Side-chain swaps in an antibody Fv modelled against a DUF6916 domain-containing protein

The starting design is an antibody Fv that sits across the β-strands of its target, a DUF6916 domain-containing protein from Pseudomonadota. All structures and binding outcomes here are predictions, with no affinity measurements behind them.

Target sequence, possibly one domain of the protein: MSLPDKELFEAHIDDVFEIDFDGQNKSQCHIKEINTSTAPMVKQNSKQFSVVFLTAGPQVYEQGVYAVSHAKLGVFELFLVPVFGDEKEVHYEAVFT

Starting Fv: VH: QVQLQQSGAELVKPGASVKLSCKASGYTKHFLDMYWVKQRPGQGLEWIGEIRRGSGETNFNEKFKSKATLTVDKSSSTAYMQLSSLTSEDSAVYYCTRDIHMGYWGQGTLVTVSA VL: DIQMTQSPASLSVSVGETVTITCRASENINQFVAWYQQKQGKSPQLLVYAAARLFDGVPSRFSGSGSGTQYSLKINSLQSEDFGSYYCQHKFKSNATFGGGTKLEIK

Modelled complex:
């Protein structure tokens, strides 16, 4: 199954997604941001983008491959890296190449 | 590509207020979470706070809670920071930056507070 | 508030040397650490996030490492364009504070 592209995530940016961290309970999440690689050091022609998912805290799960699901987009596996966390929320980044 | 364009330099009197702007363009038209940073001349970086696109919720460094007010105009993709009750300690360059990594920075706005 | 103690405050080195800059957090920050470079008169630029992940486009001579309260930025084979100031920042809990900075000068 191919992963969603940037435009598909953008079309669903306000939707609820779920992440299955451990096969026990799915965590609801939302898209916090979708970014393209336009950093000053990046060479031209990069098609990389990233999606940051916001989940409830305080539990921080280690980076890894997790099943992410959406009511219309189905289930897909993403490599997620925790990039922010506090008592209320944790943010996970997936980078697409 | 993401571009952050900040308003021009400000020369203001002690006790006044100033409102700085930061306009986003490029691939961010559906997103406007914005972070603000202060840098006094010859000194390091200080995180001021953030404002979230959807809810307008803000989170501040405690030092700046009574100094700074953050707002967003979604229709123009412009974030604003108002600084109140200015003193010489507020003379600095103020940056806006976006995304969780703070990887995209504006050019900075110089604020000079002078009697 | 979580404090970030960055060292050294300044460093005078030659091109080709290897440089290590360190940050110590006042509590465990779970690898939520970023590193920035700022050349004089310019905006900061992100180098590393999540302690060890290189930001897109950053040269591979830069690397980050660490866990718990201790984190480092390493620059292998320093280039003349690498001089400037370097800052760590934690991104754990509120008040995403920066370290005090390291001024890297070419000897």

Heavy-chain residues carry the prefix H:, light-chain residues carry L:, and target residues have no prefix. Numbering is sequential along each chain and follows no antibody scheme.

The heavy chain meets a charged patch, where H:D33 forms a salt bridge with K32, H:Y35 hydrogen-bonds to the same lysine and H:R52 pairs with E89. In CDR-H3, H:I100 rests against K32, V83, F84 and H91, while H:H101 hydrogen-bonds to E93. The light chain covers the largely nonpolar stretch from V81 to G85. Each mutant is built on, and compared with, the best design so far, called the reference.

(1) L:F32L + L:F92Y is predicted to strengthen binding greatly. In CDR-L1, the phenylalanine reached V60 and P82 through G85, whereas L:L32 confines itself to P82, V83 and F84. In CDR-L3, L:Y92 lies against G85 as its predecessor did. Its neighbor L:K91 gains a contact with F84 and a backbone hydrogen bond to G85. The smaller leucine may let CDR-L3 settle closer to this strand, although the two swaps are not tested separately. Both are carried into the new reference.

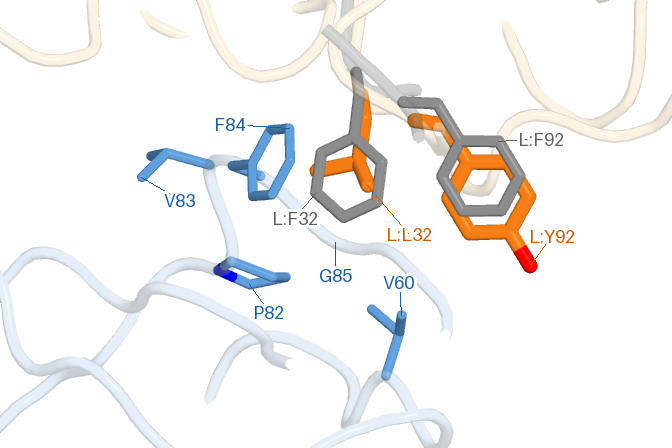
L:F32L + L:F92Y beside V60 and P82 through G85, with old side chains in gray, new ones in orange and target residues in blue. In every panel, a dashed line is a polar contact in that particular model; the text counts only contacts that most of the models share.

(2) H:H101V + L:L32F is expected to be a weaker binder than the reference. Valine keeps the CDR-H3 contact with V83 but has no polar group to replace the histidine's hydrogen bond to E93. The restored L:F32 regains V60 and G85, while L:K91 loses F84. Either loss could contribute, and the reference stays.

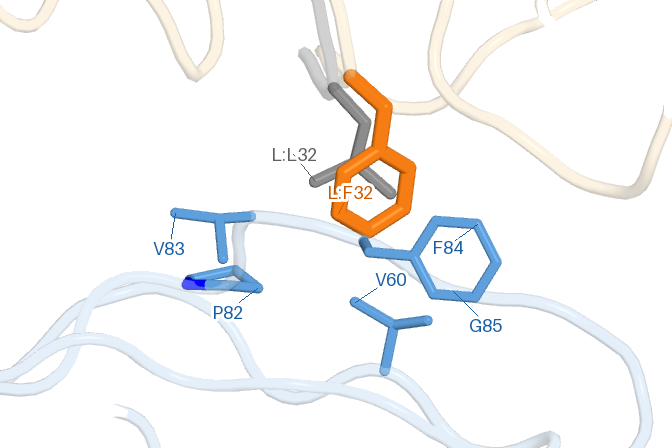
L:L32F with target residues V60 and P82 through G85.

(3) H:L32S + L:L32F is predicted to weaken binding. Heavy-chain position 32, in CDR-H1, only grazes the target around E33 as either leucine or serine. The clearer changes are in the light chain, where L:F32 spreads out again, L:K91 loses both its F84 contact and its bond to G85, and L:D56 loses a hydrogen bond to S37. This fits the idea that the ring hinders CDR-L3, without isolating it. Neither swap is kept.

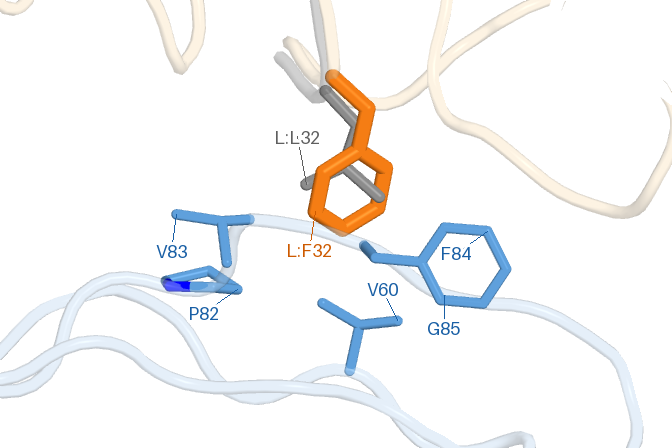
L:L32F next to V60, P82, V83, F84 and G85.

(4) With H:R52Y + L:L32F, predicted binding weakens sharply. The CDR-H2 arginine formed a salt bridge with E89 despite lying near the like charge of K32, and the neutral tyrosine makes no lasting target contact. L:F32 again comes with the loss of the L:K91 contacts to F84 and G85. The larger drop than in the previous mutant suggests that the E89 bridge is worth more than relief from K32. The reference is unchanged.

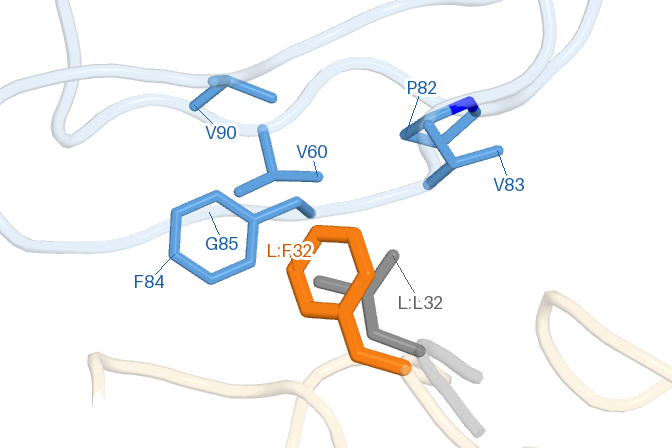
L:L32F shown with V60, P82 through G85 and V90.

(5) H:K29S + H:G103R + L:L32F is expected to bind more weakly. H:S29 brushes I34, where the lysine had no stable contact, and H:R103 adds a hydrogen bond to the backbone of S37. L:F32 makes its usual wider contacts, and L:K93 picks up D86. However, framework residue L:Y49 loses its hydrogen bond and packing with E93, and L:D56 loses its bond to S37. The gains apparently do not make up for these losses, and the mutant is set aside.

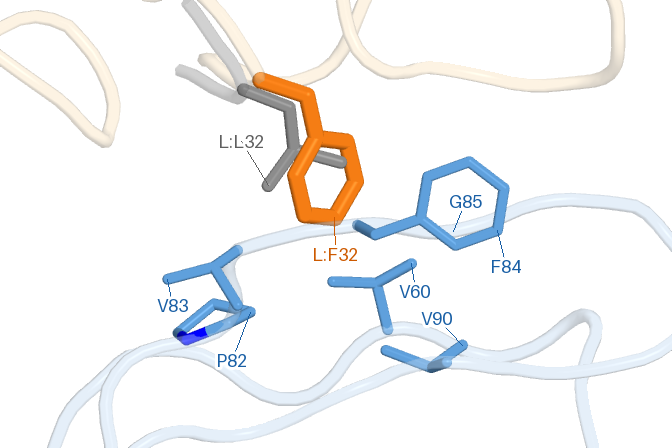
L:L32F against the target's V60, P82 through G85 and V90.

(6) Weaker binding is predicted for H:I100V + L:L32F. The isoleucine touched K32, E33, V52, V83 and F84. Valine, one carbon shorter, keeps V52, V83 and the backbone hydrogen bond to E33 but no longer reaches K32 or F84. With L:F32 present, L:K91 also loses F84, so both chains loosen their hold on that ring, a plausible source of the decline. The reference is retained.

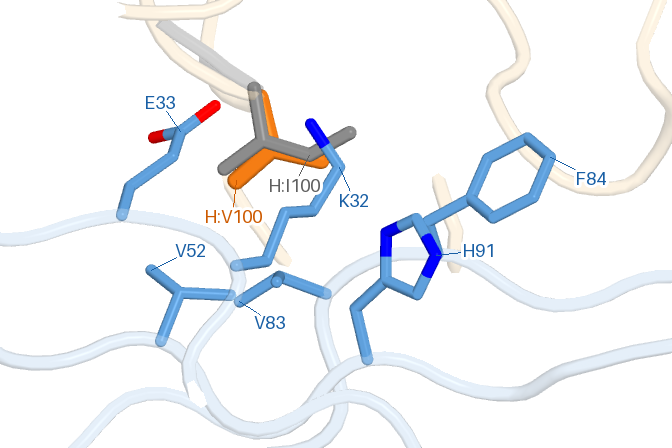
H:I100V among K32, E33, V52, V83, F84 and H91.

(7) H:D33L + H:G103K + L:Y92L is expected to be a much weaker binder. The model cannot place this Fv reliably on the target, so no new contacts can be read. Leucine at H:33 cannot form the CDR-H1 salt bridge with K32, lysine adds bulk and charge where H:G103 only grazed P40, and L:L92 removes the ring lying against G85. The lost bridge is a likely but unproven cause. None of the swaps is kept.

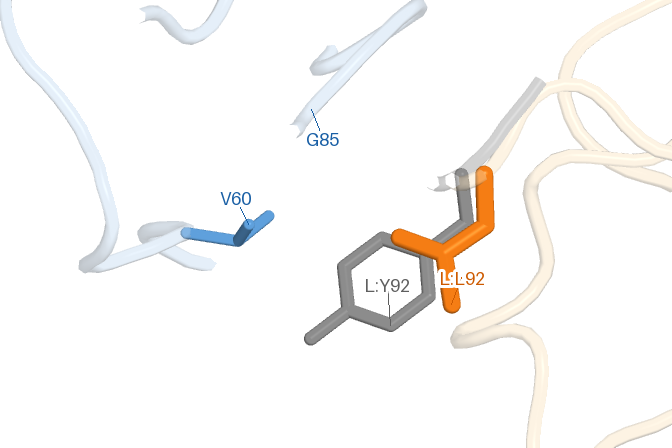
L:Y92L near V60 and G85.

(8) H:D33W + L:L32I + L:F55I is predicted to weaken binding severely, and again the binding position is uncertain. A bulky, neutral tryptophan replaces the carboxylate paired with K32. The light-chain swaps alter the leucine over P82 through F84 and remove the CDR-L2 ring that touched A39. Their separate effects are unknown, and the reference stands.

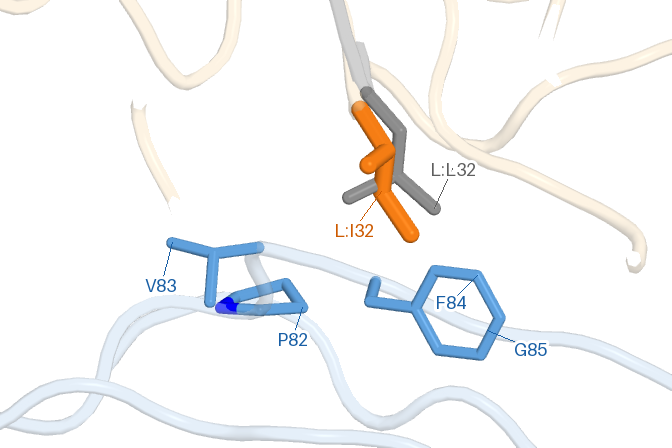
L:L32I with P82, V83, F84 and G85.

(9) For H:D33Y + L:R53I, the prediction is far weaker binding, with no dependable model of the complex. Tyrosine gives up the charge pair with K32, and isoleucine replaces the CDR-L2 arginine that leaned on V81. Three different neutral replacements of H:D33 now share this outcome. Each came with other swaps, but together they suggest that an acid is needed here, even with E33 close by. The mutant is dropped.

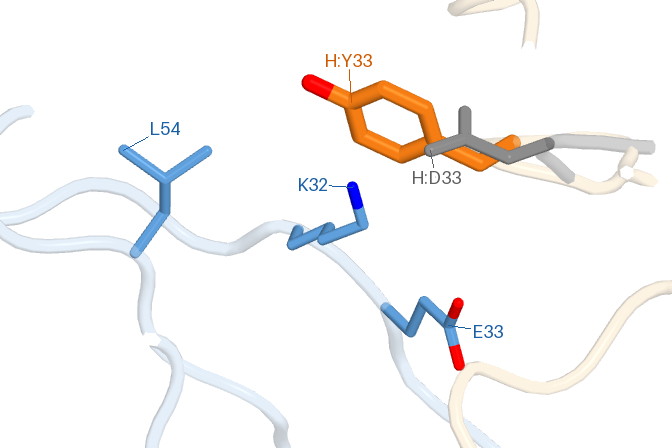
H:D33Y beside K32, E33 and L54.

(10) H:I100E + L:Y49K + L:A50I is expected to weaken binding. H:E100 forms a salt bridge with K32 and a hydrogen bond to H91, but it loses F84 and brings negative charge near E33. L:K49 pairs with E93, giving up the tyrosine's contact with V83. L:I50 reaches V81 and V83, where alanine had only glancing contacts, while L:R53 loses V81. The cost of moving charged groups out of water into this partly nonpolar site may exceed the return from the new salt bridges. The reference stays.

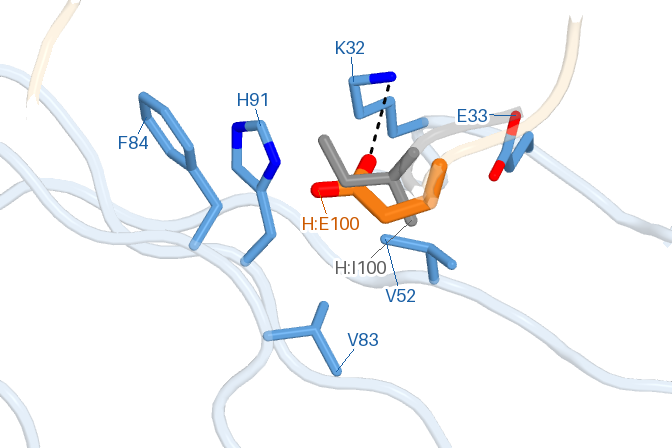
H:I100E surrounded by K32, E33, V52, V83, F84 and H91.

(11) A large loss of binding is predicted for L:L32G + L:F55H + L:D56G. No reliable placement emerges. The glycines remove the side chain covering P82 through F84 and the aspartate that bonded to S37 and touched V42, while histidine makes the contact site for A39 more polar. Stripping both CDR-L1 and CDR-L2 probably leaves the light chain too little to hold with, and added loop flexibility may contribute. Nothing is carried forward.

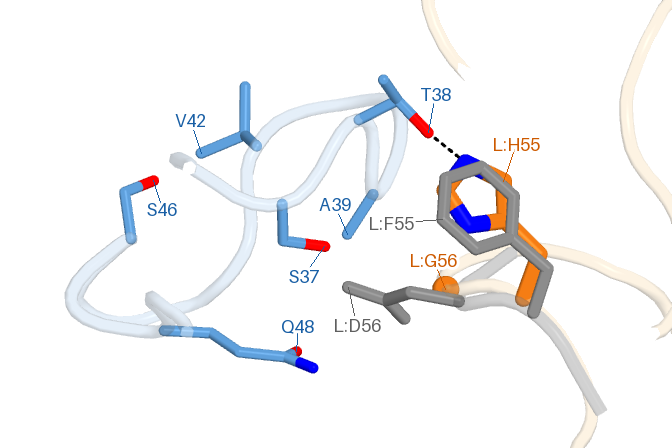
L:D56G + L:F55H near S37, T38, A39, V42, S46 and Q48.

(12) L:F55M + L:Y92Q is expected to be a weaker binder. Methionine does not maintain the phenylalanine's contact with A39, and glutamine only skims V60, G85 and D86, where tyrosine lay against G85. L:N30 gains V60, but L:D56 loses its bond to S37. Glycine has no side chain and leaves the backbone exposed, which may suit a flat ring better than a flexible amide. The reference is kept.

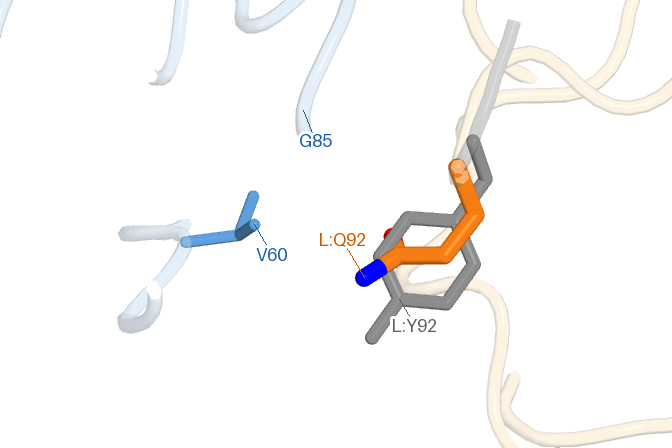
L:Y92Q beside V60 and G85.

(13) H:Y35D + L:Y92E is predicted to weaken binding greatly, leaving the complex poorly defined. H:Y35 had hydrogen-bonded to K32, and an aspartate, though opposite in charge to the lysine, may be too short to take over. L:E92 replaces the ring on G85 with an acid that could be repelled by D86. Both explanations are tentative, and neither swap is retained.

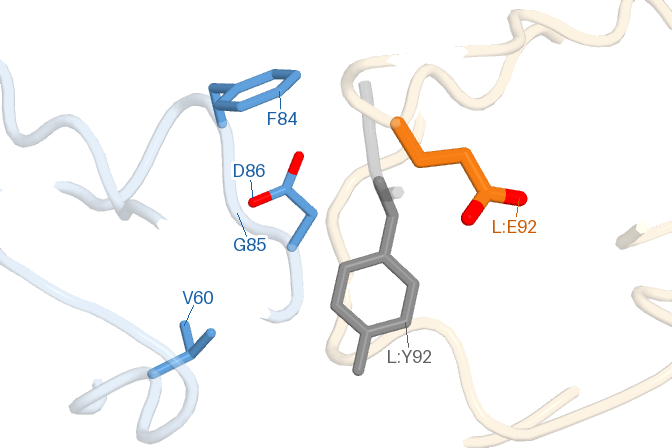
L:Y92E with V60, F84, G85 and D86.

(14) H:D99N + L:R53Y is expected to be a stronger binder. In CDR-H3, asparagine keeps roughly the shape of the aspartate while removing a negative charge close to E33, and it lightly touches E33 and N35. L:Y53 preserves the arginine's contact with V81 and adds packing and a hydrogen bond with Q63. H:H30 also gains E10, though CDR-L2 gives up contacts with A39 and V42. Reduced repulsion and the ring's better fit may both help. This mutant becomes the reference.

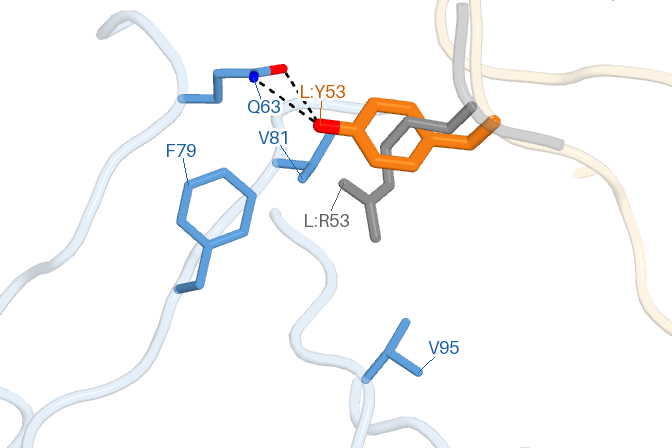
L:R53Y among Q63, F79, V81 and V95.

(15) H:I100L + L:L32I is predicted to bind far more weakly, although each swap only moves a side-chain branch. H:L100 still touches E33 and V52 but loses K32, V83, F84 and the backbone hydrogen bond to E33. L:I32 keeps the leucine's contacts and adds V60, and H:Y104 gains a bond to T38 as H:H30 loses E10. The losses concentrate at H:100, suggesting that this site selects for the shape of isoleucine as well as its hydrophobicity. The reference is unchanged.

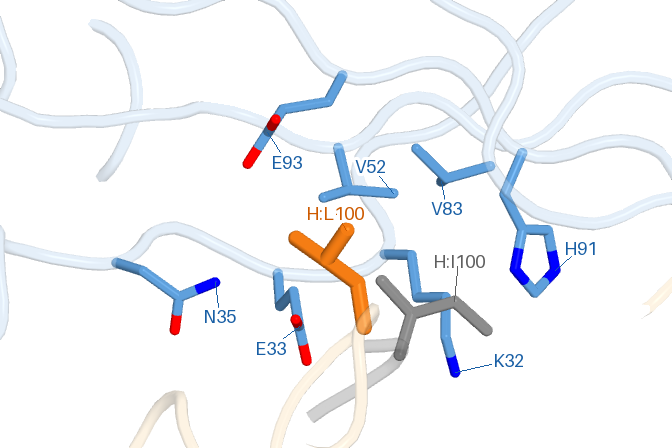
H:I100L with K32, E33, N35, V52, V83, H91 and E93.

(16) Stronger binding is predicted for H:L32S + L:Y92F + L:A96L. In CDR-L3, L:L96 reaches F84, where alanine made no persistent contact. L:F92 still lies against G85, so that contact does not need the hydroxyl. H:S32 remains marginal, like the leucine before it, while H:N99 gains a hydrogen bond to N35. Extra nonpolar cover for F84 is an attractive explanation, but no mutant isolates it. All three swaps enter the new reference.

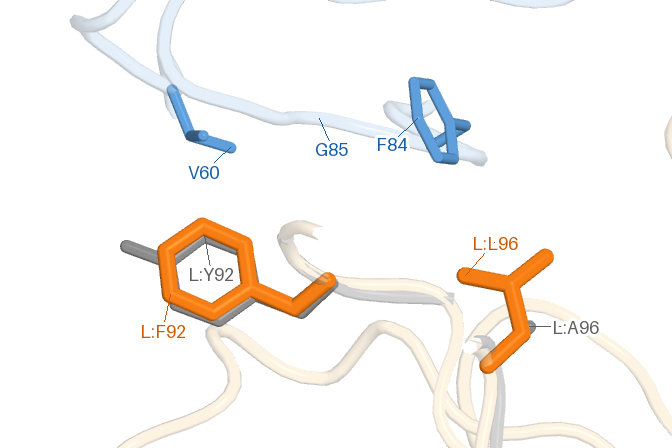
L:Y92F + L:A96L near V60, F84 and G85.

(17) L:L32F + L:S94R is expected to weaken binding. The CDR-L3 arginine forms a salt bridge with E87, where serine had no lasting contact. L:F32 regains V60 and G85, but L:N30 loses V60, and L:K91 once more loses F84 and its backbone bond to G85. A salt bridge at the edge of the site seems poor compensation for disturbing the fit along this strand. The reference stays.

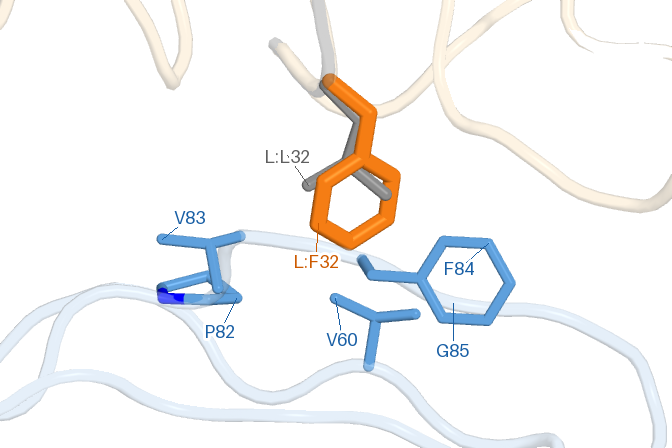
L:L32F alongside V60 and P82 through G85.

(18) H:F31Y + H:G103R is predicted to be a weaker binder. In CDR-H1, tyrosine contacts E33 and N35 and hydrogen-bonds to the latter, whereas phenylalanine only grazed E33. H:R103 bonds to the backbone of T36, where glycine had no stable contact, and H:N99 gains a bond to E33. Across the interface, L:Y49 loses V83 and its hydrogen bond to E93, and L:N30 loses V60. That E93 bond also disappears in mutant 5, so arginine at H:103 may shift the Fv at the light chain's expense. The mutant is not kept.

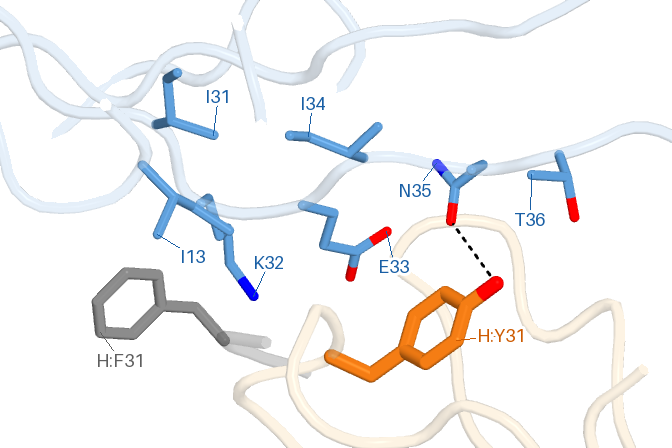
H:F31Y beside I13 and I31 through T36.

The best design overall is mutant 16, which is predicted to bind far more strongly than the start and has a confidently modelled interface. It carries H:L32S + H:D99N + L:F32L + L:R53Y + L:A96L, with L:92 back at its original phenylalanine.

Final Fv: VH: QVQLQQSGAELVKPGASVKLSCKASGYTKHFSDMYWVKQRPGQGLEWIGEIRRGSGETNFNEKFKSKATLTVDKSSSTAYMQLSSLTSEDSAVYYCTRNIHMGYWGQGTLVTVSA VL: DIQMTQSPASLSVSVGETVTITCRASENINQLVAWYQQKQGKSPQLLVYAAAYLFDGVPSRFSGSGSGTQYSLKINSLQSEDFGSYYCQHKFKSNLTFGGGTKLEIK

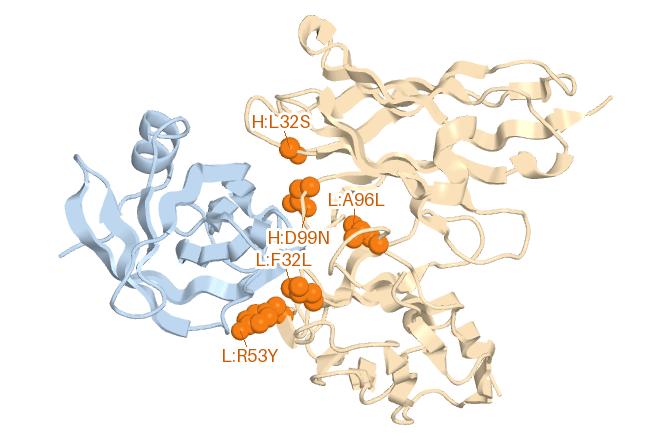
The whole final complex, with the target in pale blue, the binder in pale orange and side chains that differ from the start as orange spheres.

For this target, the predictions favor closely fitted nonpolar side chains around V83 and F84: isoleucine at H:100 and leucines at L:32 and L:96. They favor an aromatic ring at L:92 against G85, with L:K91 and L:K93 close enough to bond to that residue backbone to backbone. Around this core, they favor H:D33 opposite K32, H:R52 opposite E89, H:H101 and L:Y49 bonding to E93, a neutral amide at H:99 near E33 and N35, and tyrosine at L:53 against Q63 and V81.

Because swaps always came in combination, these preferences are inferences. The predictions disfavor neutral replacements of H:D33, reshaping or charging H:I100, phenylalanine or glycine at L:32, acids in place of H:Y35 or the L:92 ring, and long basic side chains at H:103. They also argue against adding salt bridges or hydrogen bonds at the price of existing contacts with V83, F84, G85 and E93.